# Mutating a minibinder against adenylyl-sulfate kinase

The target is adenylyl-sulfate kinase from Planctomycetota.

Target sequence: MDAAFTIWFTGLSGSGKSTIGHAVARTLRARGFKVEVLDSGRIRQQLNRNLGFTREEIETNLLRLGYECRLLNRNGIVAVVTAVSPYRDARDKVRAEVGAFIEVYCRCPMEVVMKRGAAELFEKAQRGEIAHVAGINAPYEEPLKPEVLLNTDQLDVENAAEQVTATLELLGRIPRVESAEYTAKEEEMIKRRLQDLGYL

Starting binder: MTLDEILAMSGEELVRYYGRQDGIDPDVVDRWLADPDNARKAREIAFEVRTRFRRVLSPEDLMEAIQYLFGQLAREARRAEAAQ

Folding the sequences together gives this model.
Amino acid sequence: MDAAFTIWFTGLSGSGKSTIGHAVARTLRARGFKVEVLDSGRIRQQLNRNLGFTREEIETNLLRLGYECRLLNRNGIVAVVTAVSPYRDARDKVRAEVGAFIEVYCRCPMEVVMKRGAAELFEKAQRGEIAHVAGINAPYEEPLKPEVLLNTDQLDVENAAEQVTATLELLGRIPRVESAEYTAKEEEMIKRRLQDLGYL
Amino acid sequence: MTLDEILAMSGEELVRYYGRQDGIDPDVVDRWLADPDNARKAREIAFEVRTRFRRVLSPEDLMEAIQYLFGQLAREARRAEAAQ
């Protein structure tokens, strides 16, 4: 089976990337896939929060992660990345490096991410005590054509993860399962997105 | 160098080694590593190599990853020096 791929979660700190990414990884492992979640270690946790990195540093670090994902995929391992990854051009370069790249945008309004425990980080950034915090004192450039768009202020983790796995099924990246719980309406919504992206 | 010898090296040693292989001035790499944040980055990548990548990559791909990752750090050191 040639079907290893990368699921790349992007979005603001506190938007649910790590929680949803781990839920997707658990589902894929239960279905027999080898999965590595790239959100461990201090450097990766800093990239997930975007702390202290200039635009150039962010691009360099993301391209390194993309190369790692390509090697994992070549070894039959599904890669799951959770990173703020605020710049479109850097994400586009990573997509090209990886090839089999599924972009998941965790969209969450700033006021909601602050309630979820990111408030201290964002307050320090607003006071200038921490530089380069995406959405506060550095830009976050939302994806224009993500394979999956999750409004994480409106979805619980389980439903968000199901939208990701449903998209993978409809893309043909993983086999469909009989216990899939998405409705015909949800399936049509996902199919329309994939058609608009040129997949179907 | 053998894979076993490479896996025994610290992250800092690996940046120096692959920096020399790429012709990067050793003093540039040493100045970059003098910053504790950069030294920590090198050590964290080496830890990832010895744990995650060692477990999941073929030996051939593991060697490729090591060469790429530590060569990239040495080139990052050169870029940082040039920006000063």
């Amino acid at each position: 089976m040639d079907a290893a791929f990368t699921i790349w979660f992007t979005g603001l700190s506190g938007s649910g990337k790590s929680t949803i990414g781990h839920a997707v990884a658990r589902t894929l492992r239960a279905r027999g896939f080898k999965v590595e979640v790239l959100d461990s270690g201090r450097i990766r946790q800093q990239l997930n929060r975007n702390l202290g990195f200039t635009r150039e540093e962010i691009e360099t670090n993301l391209l390194r992660l993309g190369y790692e994902c390509r090697l994992l995929n070549r070894n039959g391992i599904v890669a799951v990345v959770t990173a703020v990854s605020p710049y479109r051009d850097a994400r586009d370069k990573v997509r090209a490096e990886v090839g089999a790249f599924i972009e998941v945008y965790c969209r969450c309004p700033m006021e909601v991410v602050m309630k979820r425990g990111a408030a201290e980080l964002f307050e320090k950034a607003q006071r200038g005590e921490i530089a380069h915090v995406a959405g506060i004192n550095a830009p976050y450039e939302e994806p224009l054509k993500p394979e999956v768009l999750l409004n994480t202020d409106q979805l619980d983790v389980e439903n968000a993860a199901e939208q990701v796995t449903a998209t993978l099924e409809l893309l043909g990246r993983i086999p469909r399962v009989e216990s899939a719980e998405y409705t015909a309406k949800e399936e049509e919504m996902i199919k329309r997105r994939l058609q608009d992206l040129g997949y179907l | 160098m053998t894979l076993d010898e490479i896996l025994a090296m610290s992250g800092e040693e690996l940046v120096r080694y692959y920096g020399r292989q790429d012709g990067i001035d050793p003093d540039v790499v040493d100045r970059w590593l003098a910053d504790p944040d950069n030294a920590r980055k090198a050590r964290e990548i080496a830890f990832e190599v010895r744990t995650r990548f060692r477990r999941v990559l073929s030996p051939e791909d593991l060697m490729e990853a090591i060469q790429y990752l530590f060569g990239q750090l040495a080139r990052e050191a050169r870029r940082a020096e040039a920006a000063q």

All structures, and all verdicts on whether a mutation helps, harms or preserves binding, are computed rather than measured.

## Trial 1: K41→Q, E44→K, D61→N

The starting binder is the first reference. Its K41 rests against target I43, E44 contacts target R42 and I43, and D61 bonds to target R74 and N75. The variant ranks far lower. The binder shifts, and its N61 keeps target N75 but loses the R74 salt bridge. Removing two acids near target arginines may be the cost.

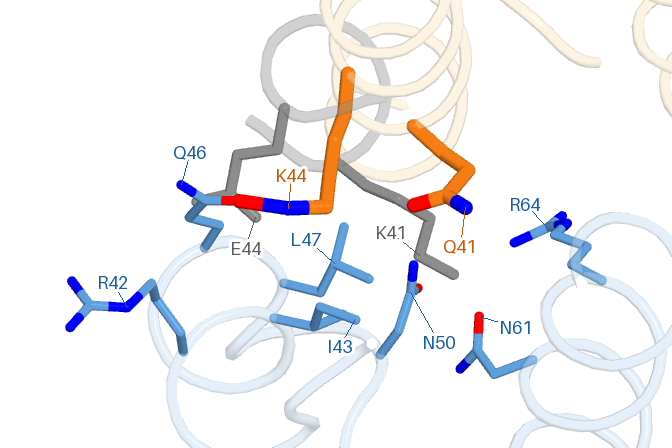
K41→Q and E44→K (old side chains gray, new orange) beside target R42, I43, L47 and R64 (blue). Each close-up shows one of several predicted models, with close polar atoms joined by dashes; a bond that most other predictions lack is treated as absent in the text.

## Trial 2: E48→D, L69→Y

Binder E48 forms a salt bridge with target R44, and L69 lies against target R64 and E68. This pair ranks lower. In a shifted pose, D48 has no lasting partner and Y69 hydrogen-bonds to target E68. Aspartate may be too short, or tyrosine too bulky.

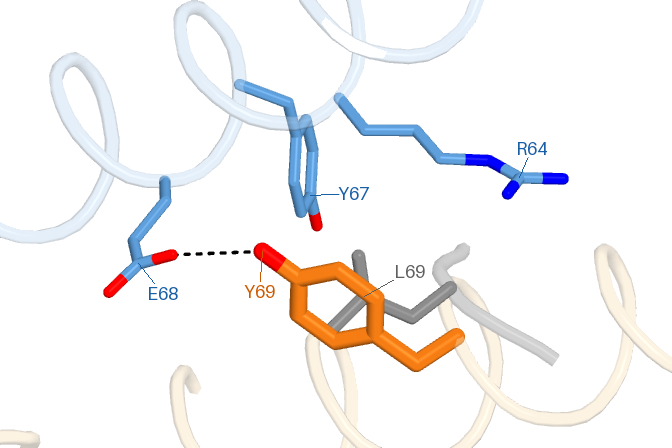
L69→Y with target R64, Y67 and E68.

## Trial 3: R55→E, L73→M

Binder R55 pairs with target E36, while L73 only grazes target R64. The result ranks far lower. Neither new residue holds a contact. The likelier cause is the charge reversal, which replaces attraction to target E36 with repulsion.

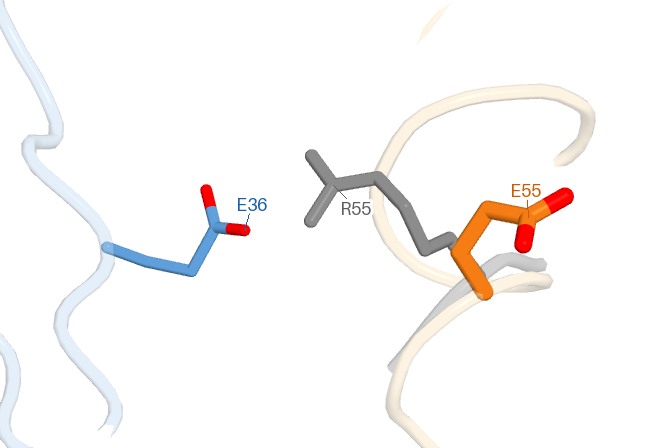
R55→E with target E36.

## Trial 4: K41→R, L69→I, Q72→A

Binder K41 touches target I43, L69 meets target R64 and E68, and Q72 hydrogen-bonds to target R64. Together the mutations rank far lower. R41 bonds to target N61, I69 keeps only target E68, and A72 loses contact. A looser hold on target R64 may contribute.

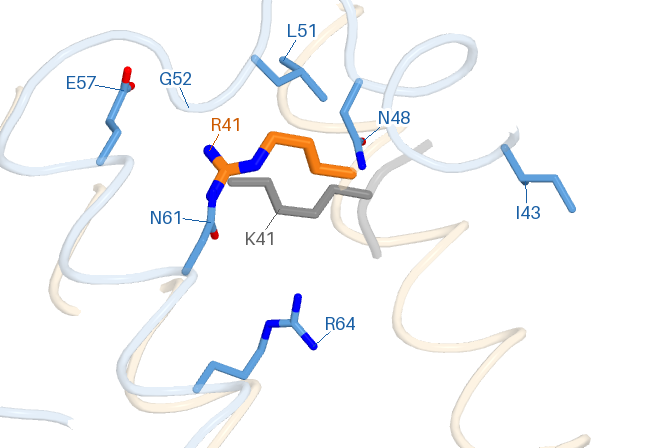
K41→R with target I43, N61 and R64.

## Trial 5: L57→M, Q72→R

Binder loop residue L57 nestles against target L71, L72 and N75, and Q72 bonds to target R64. The variant ranks far lower and cannot be placed reliably, so its contacts are unknown. Repulsion between the new arginine and target R64 is one possibility.

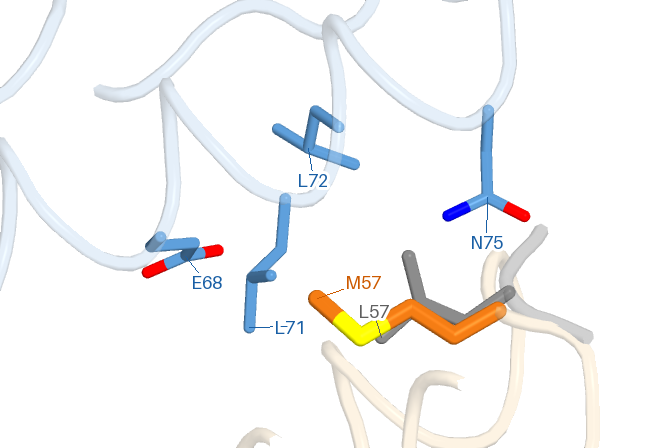
L57→M with target L71, L72 and N75.

## Trial 6: I45→H, L69→I, R79→K

Binder I45 and L69 both lean on target R64, L69 also meets target E68, and R79 brushes target T60. This combination ranks higher and becomes the reference. I69 keeps both partners, while H45 and K79 make only faint contact. Binder E64 gains target L71 and binder Y68 gains target R64, suggesting that helix 5 seats better. No single mutation can take the credit.

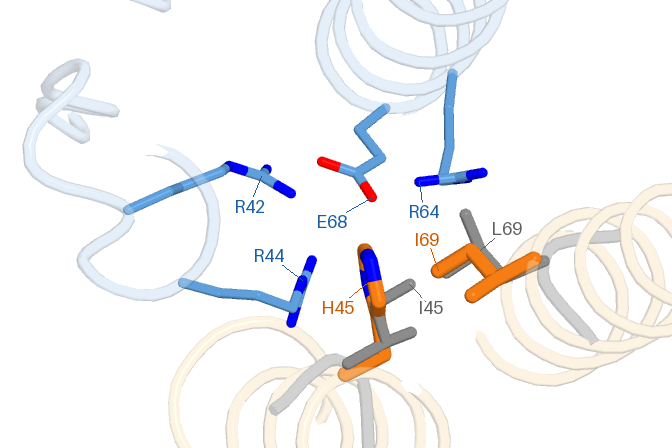
L69→I and I45→H with target R44, R64 and E68.

## Trial 7: L57→V, I69→F

Binder L57 touches target L71, L72 and N75, and I69 touches target R64 and E68. Changing both ranks lower. V57 no longer reaches target L72, and F69 picks up target Y67 while binder E64 loses packing there. Valine may underfill its site, or the ring may crowd its neighbors.

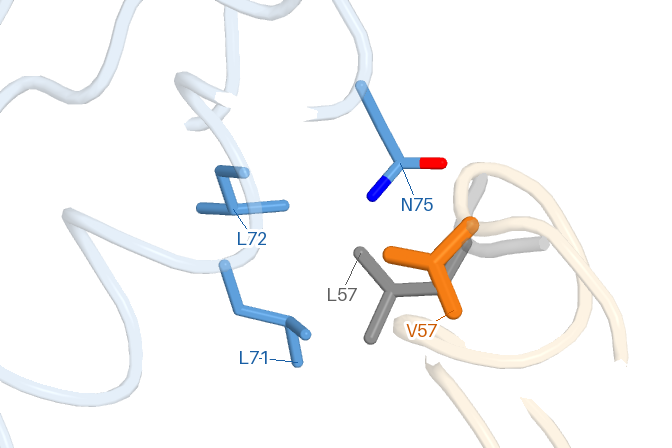
L57→V with target L71, L72 and N75.

## Trial 8: K41→L, L57→M, E64→L

Binder K41 now hydrogen-bonds to target N61, L57 sits on target L71, L72 and N75, and E64 engages target Y67, L71 and R74. The variant ranks far lower. M57 keeps its partners, L64 retains only target L71, and L41 moves to the target loop around L47 as the pose shifts. The lost polar bonds may have helped orient the binder.

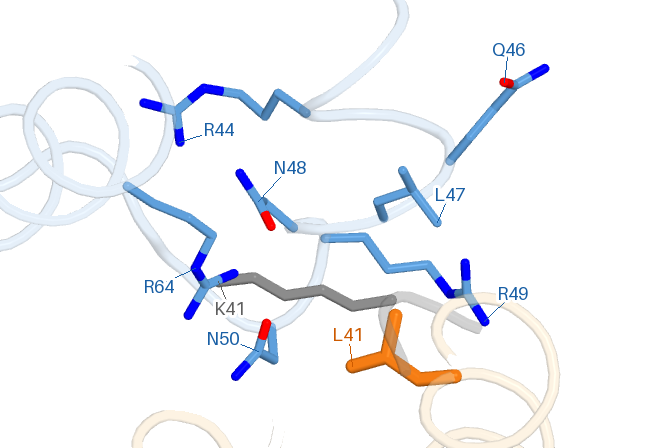
K41→L with target L47, R49, N50 and R64.

## Trial 9: R40→L, E44→L

In the reference, binder R40 and E44, a turn apart on helix 4, have no lasting target contact. The double mutation ranks higher and is carried forward as the reference. L40 meets target L47, L44 meets target I43 and Q46, and binder D37 gains a hydrogen bond to the backbone of target N48. The leucines probably bury a nonpolar patch that charged side chains suit poorly.

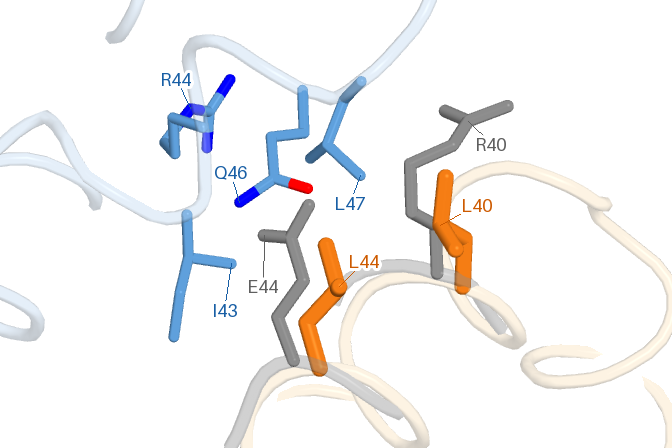
E44→L and R40→L with target I43, Q46 and L47.

## Trial 10: D37→Q, Q72→P

Binder D37 hydrogen-bonds to the target backbone at N48 and R49, and Q72 contacts target T60 and R64. The pair ranks far lower. Q37 loses the bond to target R49, and P72 has no steady partner. Proline, lacking a backbone NH, probably also disturbs helix 5.

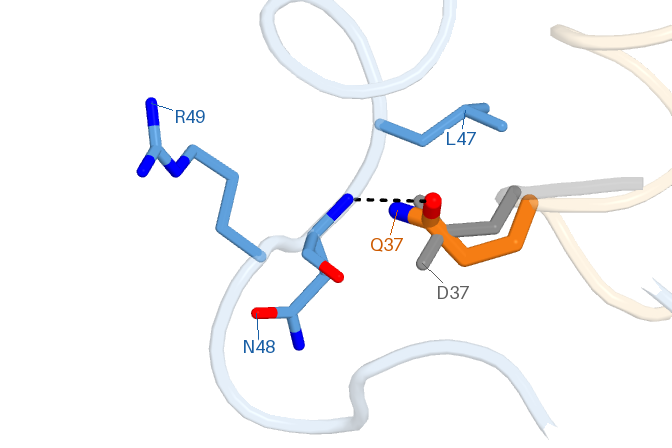
D37→Q with target L47, N48 and R49.

## Trial 11: E48→L, E64→D

Binder E48 now pairs with target R42, and E64 with target R74. The variant ranks far lower, with a placement too uncertain for contacts to be read. Leucine cannot form a salt bridge and aspartate has less reach, so both pairings may suffer.

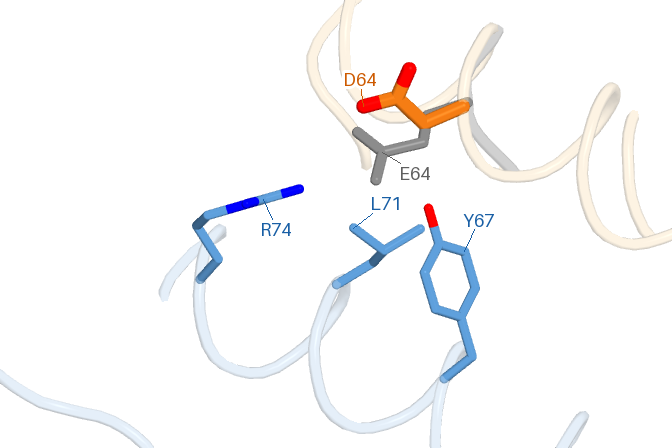
E64→D with target Y67, L71 and R74.

## Trial 12: D37→S, F53→N, Q72→L

Binder D37 holds the target loop at N48, F53 covers target E68 and L72, and Q72 bonds to target R64. This set ranks far lower. S37 and N53 make only glancing contact, while L72 stays against target T60 and R64 without a hydrogen bond. Lost burial and lost bonding plausibly add up.

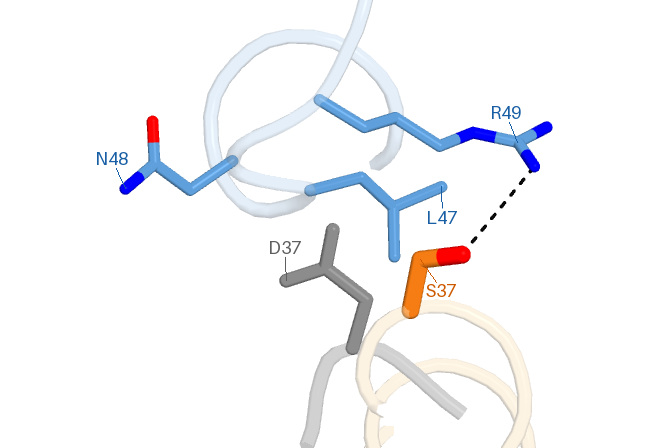
D37→S with target L47, N48 and R49.

## Trial 13: K41→W, D61→Q

Binder K41 lies on target L47, and D61 contacts target L71, R74 and N75. The result ranks lower. W41 finds target L51, N61, R64 and L65, but the pose shifts, binder D37 leaves target N48, and Q61 lacks the bridge to target R74. The added packing apparently does not repay those losses.

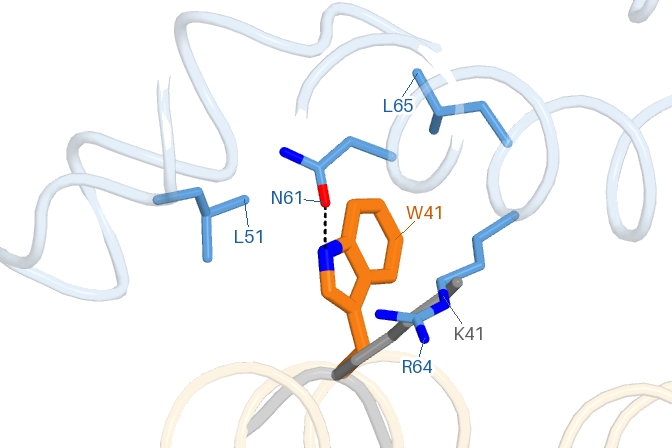
K41→W with target L51, N61, R64 and L65, the old binder laid onto the new pose.

## Trial 14: L40→I, R52→K

Binder L40 touches target L47, while R52 pairs with target E36 and contacts the same strand's V37 and L38. These conservative mutations rank lower. I40 keeps its partner. K52 keeps the backbone bond to target V37 but loses target L38 and the salt bridge, perhaps because lysine lacks arginine's broad guanidinium group.

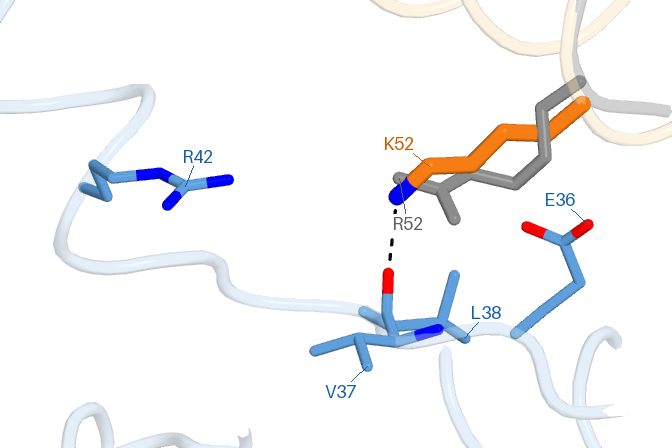
R52→K with target E36, V37 and L38.

## Trial 15: K41→E, E48→Q

Binder K41 rests on target L47 near target R64, and E48 pairs with target R42. The variant ranks far lower. E41 keeps target L47 without gaining a salt bridge, and neutral Q48 loses the one to target R42, a likely part of the cost.

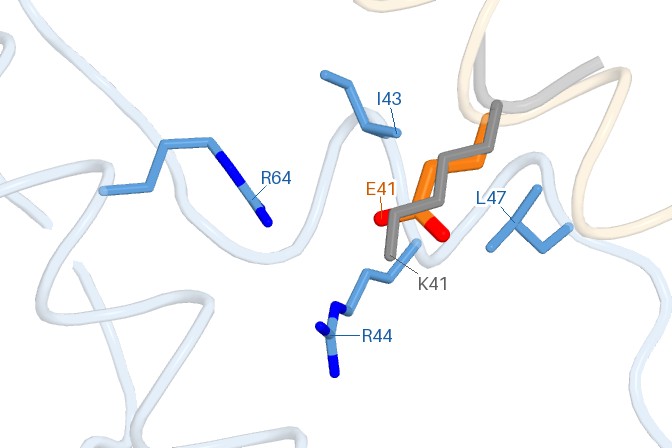
K41→E with target I43, L47 and R64.

## Trial 16: D61→R, E64→F

Binder D61 and E64 both form salt bridges with target R74. Replacing them ranks far lower, and no reliable arrangement emerges. Target R74 would lose both acidic partners and face another arginine, which could explain the drop.

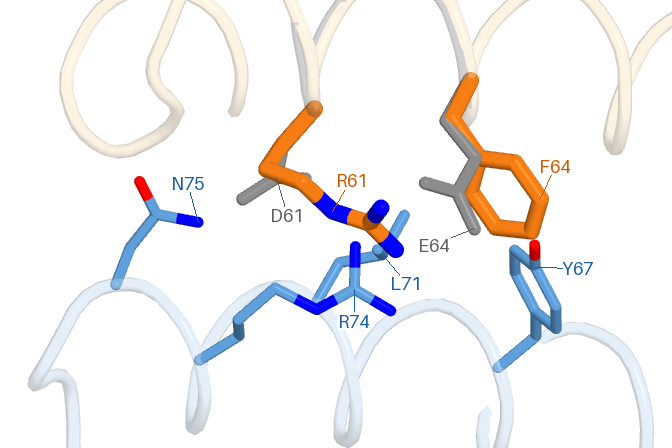
D61→R and E64→F with target Y67, L71, R74 and N75, the variant laid onto the reference pose.

## Trial 17: R52→Q, E64→L, Y68→F

Binder R52 grips target E36, V37 and L38, E64 engages target Y67, L71 and R74, and Y68 lies on target R64 and Y67. The variant ranks about level, and the reference stays. Q52 hydrogen-bonds to target E36 and V37, L64 keeps target L71, and F68 keeps both partners. New packing by binder F53 on target L38 and V56 on target E36 may offset the lost salt bridges.

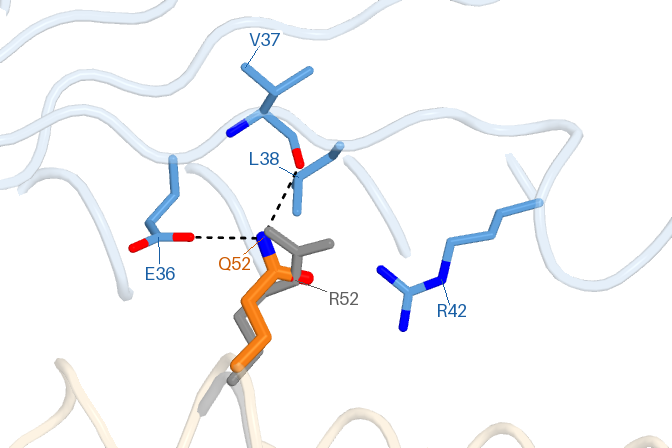
R52→Q with target E36, V37 and L38.

## The design with R40→L, E44→L, I45→H, L69→I and R79→K

The best design carries the mutations of trials 6 and 9. It ranks far higher than the start, with a confidently predicted interface.

Final binder: MTLDEILAMSGEELVRYYGRQDGIDPDVVDRWLADPDNALKARLHAFEVRTRFRRVLSPEDLMEAIQYIFGQLAREARKAEAAQ

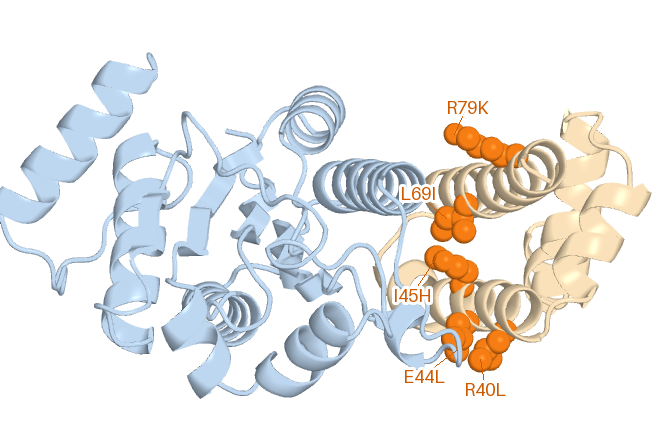
The final complex, target pale blue and binder pale orange, with mutated side chains as orange spheres.

## What this target wants

Since mutations always came in groups, these preferences are inferences. On binder helix 4, the predictions favor leucines at 40 and 44 over target L47 and I43, with D37 bonding to the neighboring loop backbone. They also favor complementary charges: E48 for target R42, and R52 and R55 for target E36.

Binder F53 and L57 supply nonpolar bulk around target L72. On helix 5, the favored set is an acid at 61 for target R74 and N75, plus an aromatic at 68, isoleucine at 69 and a hydrogen-bonding glutamine at 72 around target R64. The charges at binder 52 and 64 appear replaceable in at least one combination.

The predictions disfavor variants that remove the acids at binder 37, 48 or 61, reverse the charge at 55, shrink 53 or 57, put a ring at 69, or replace K41 or Q72.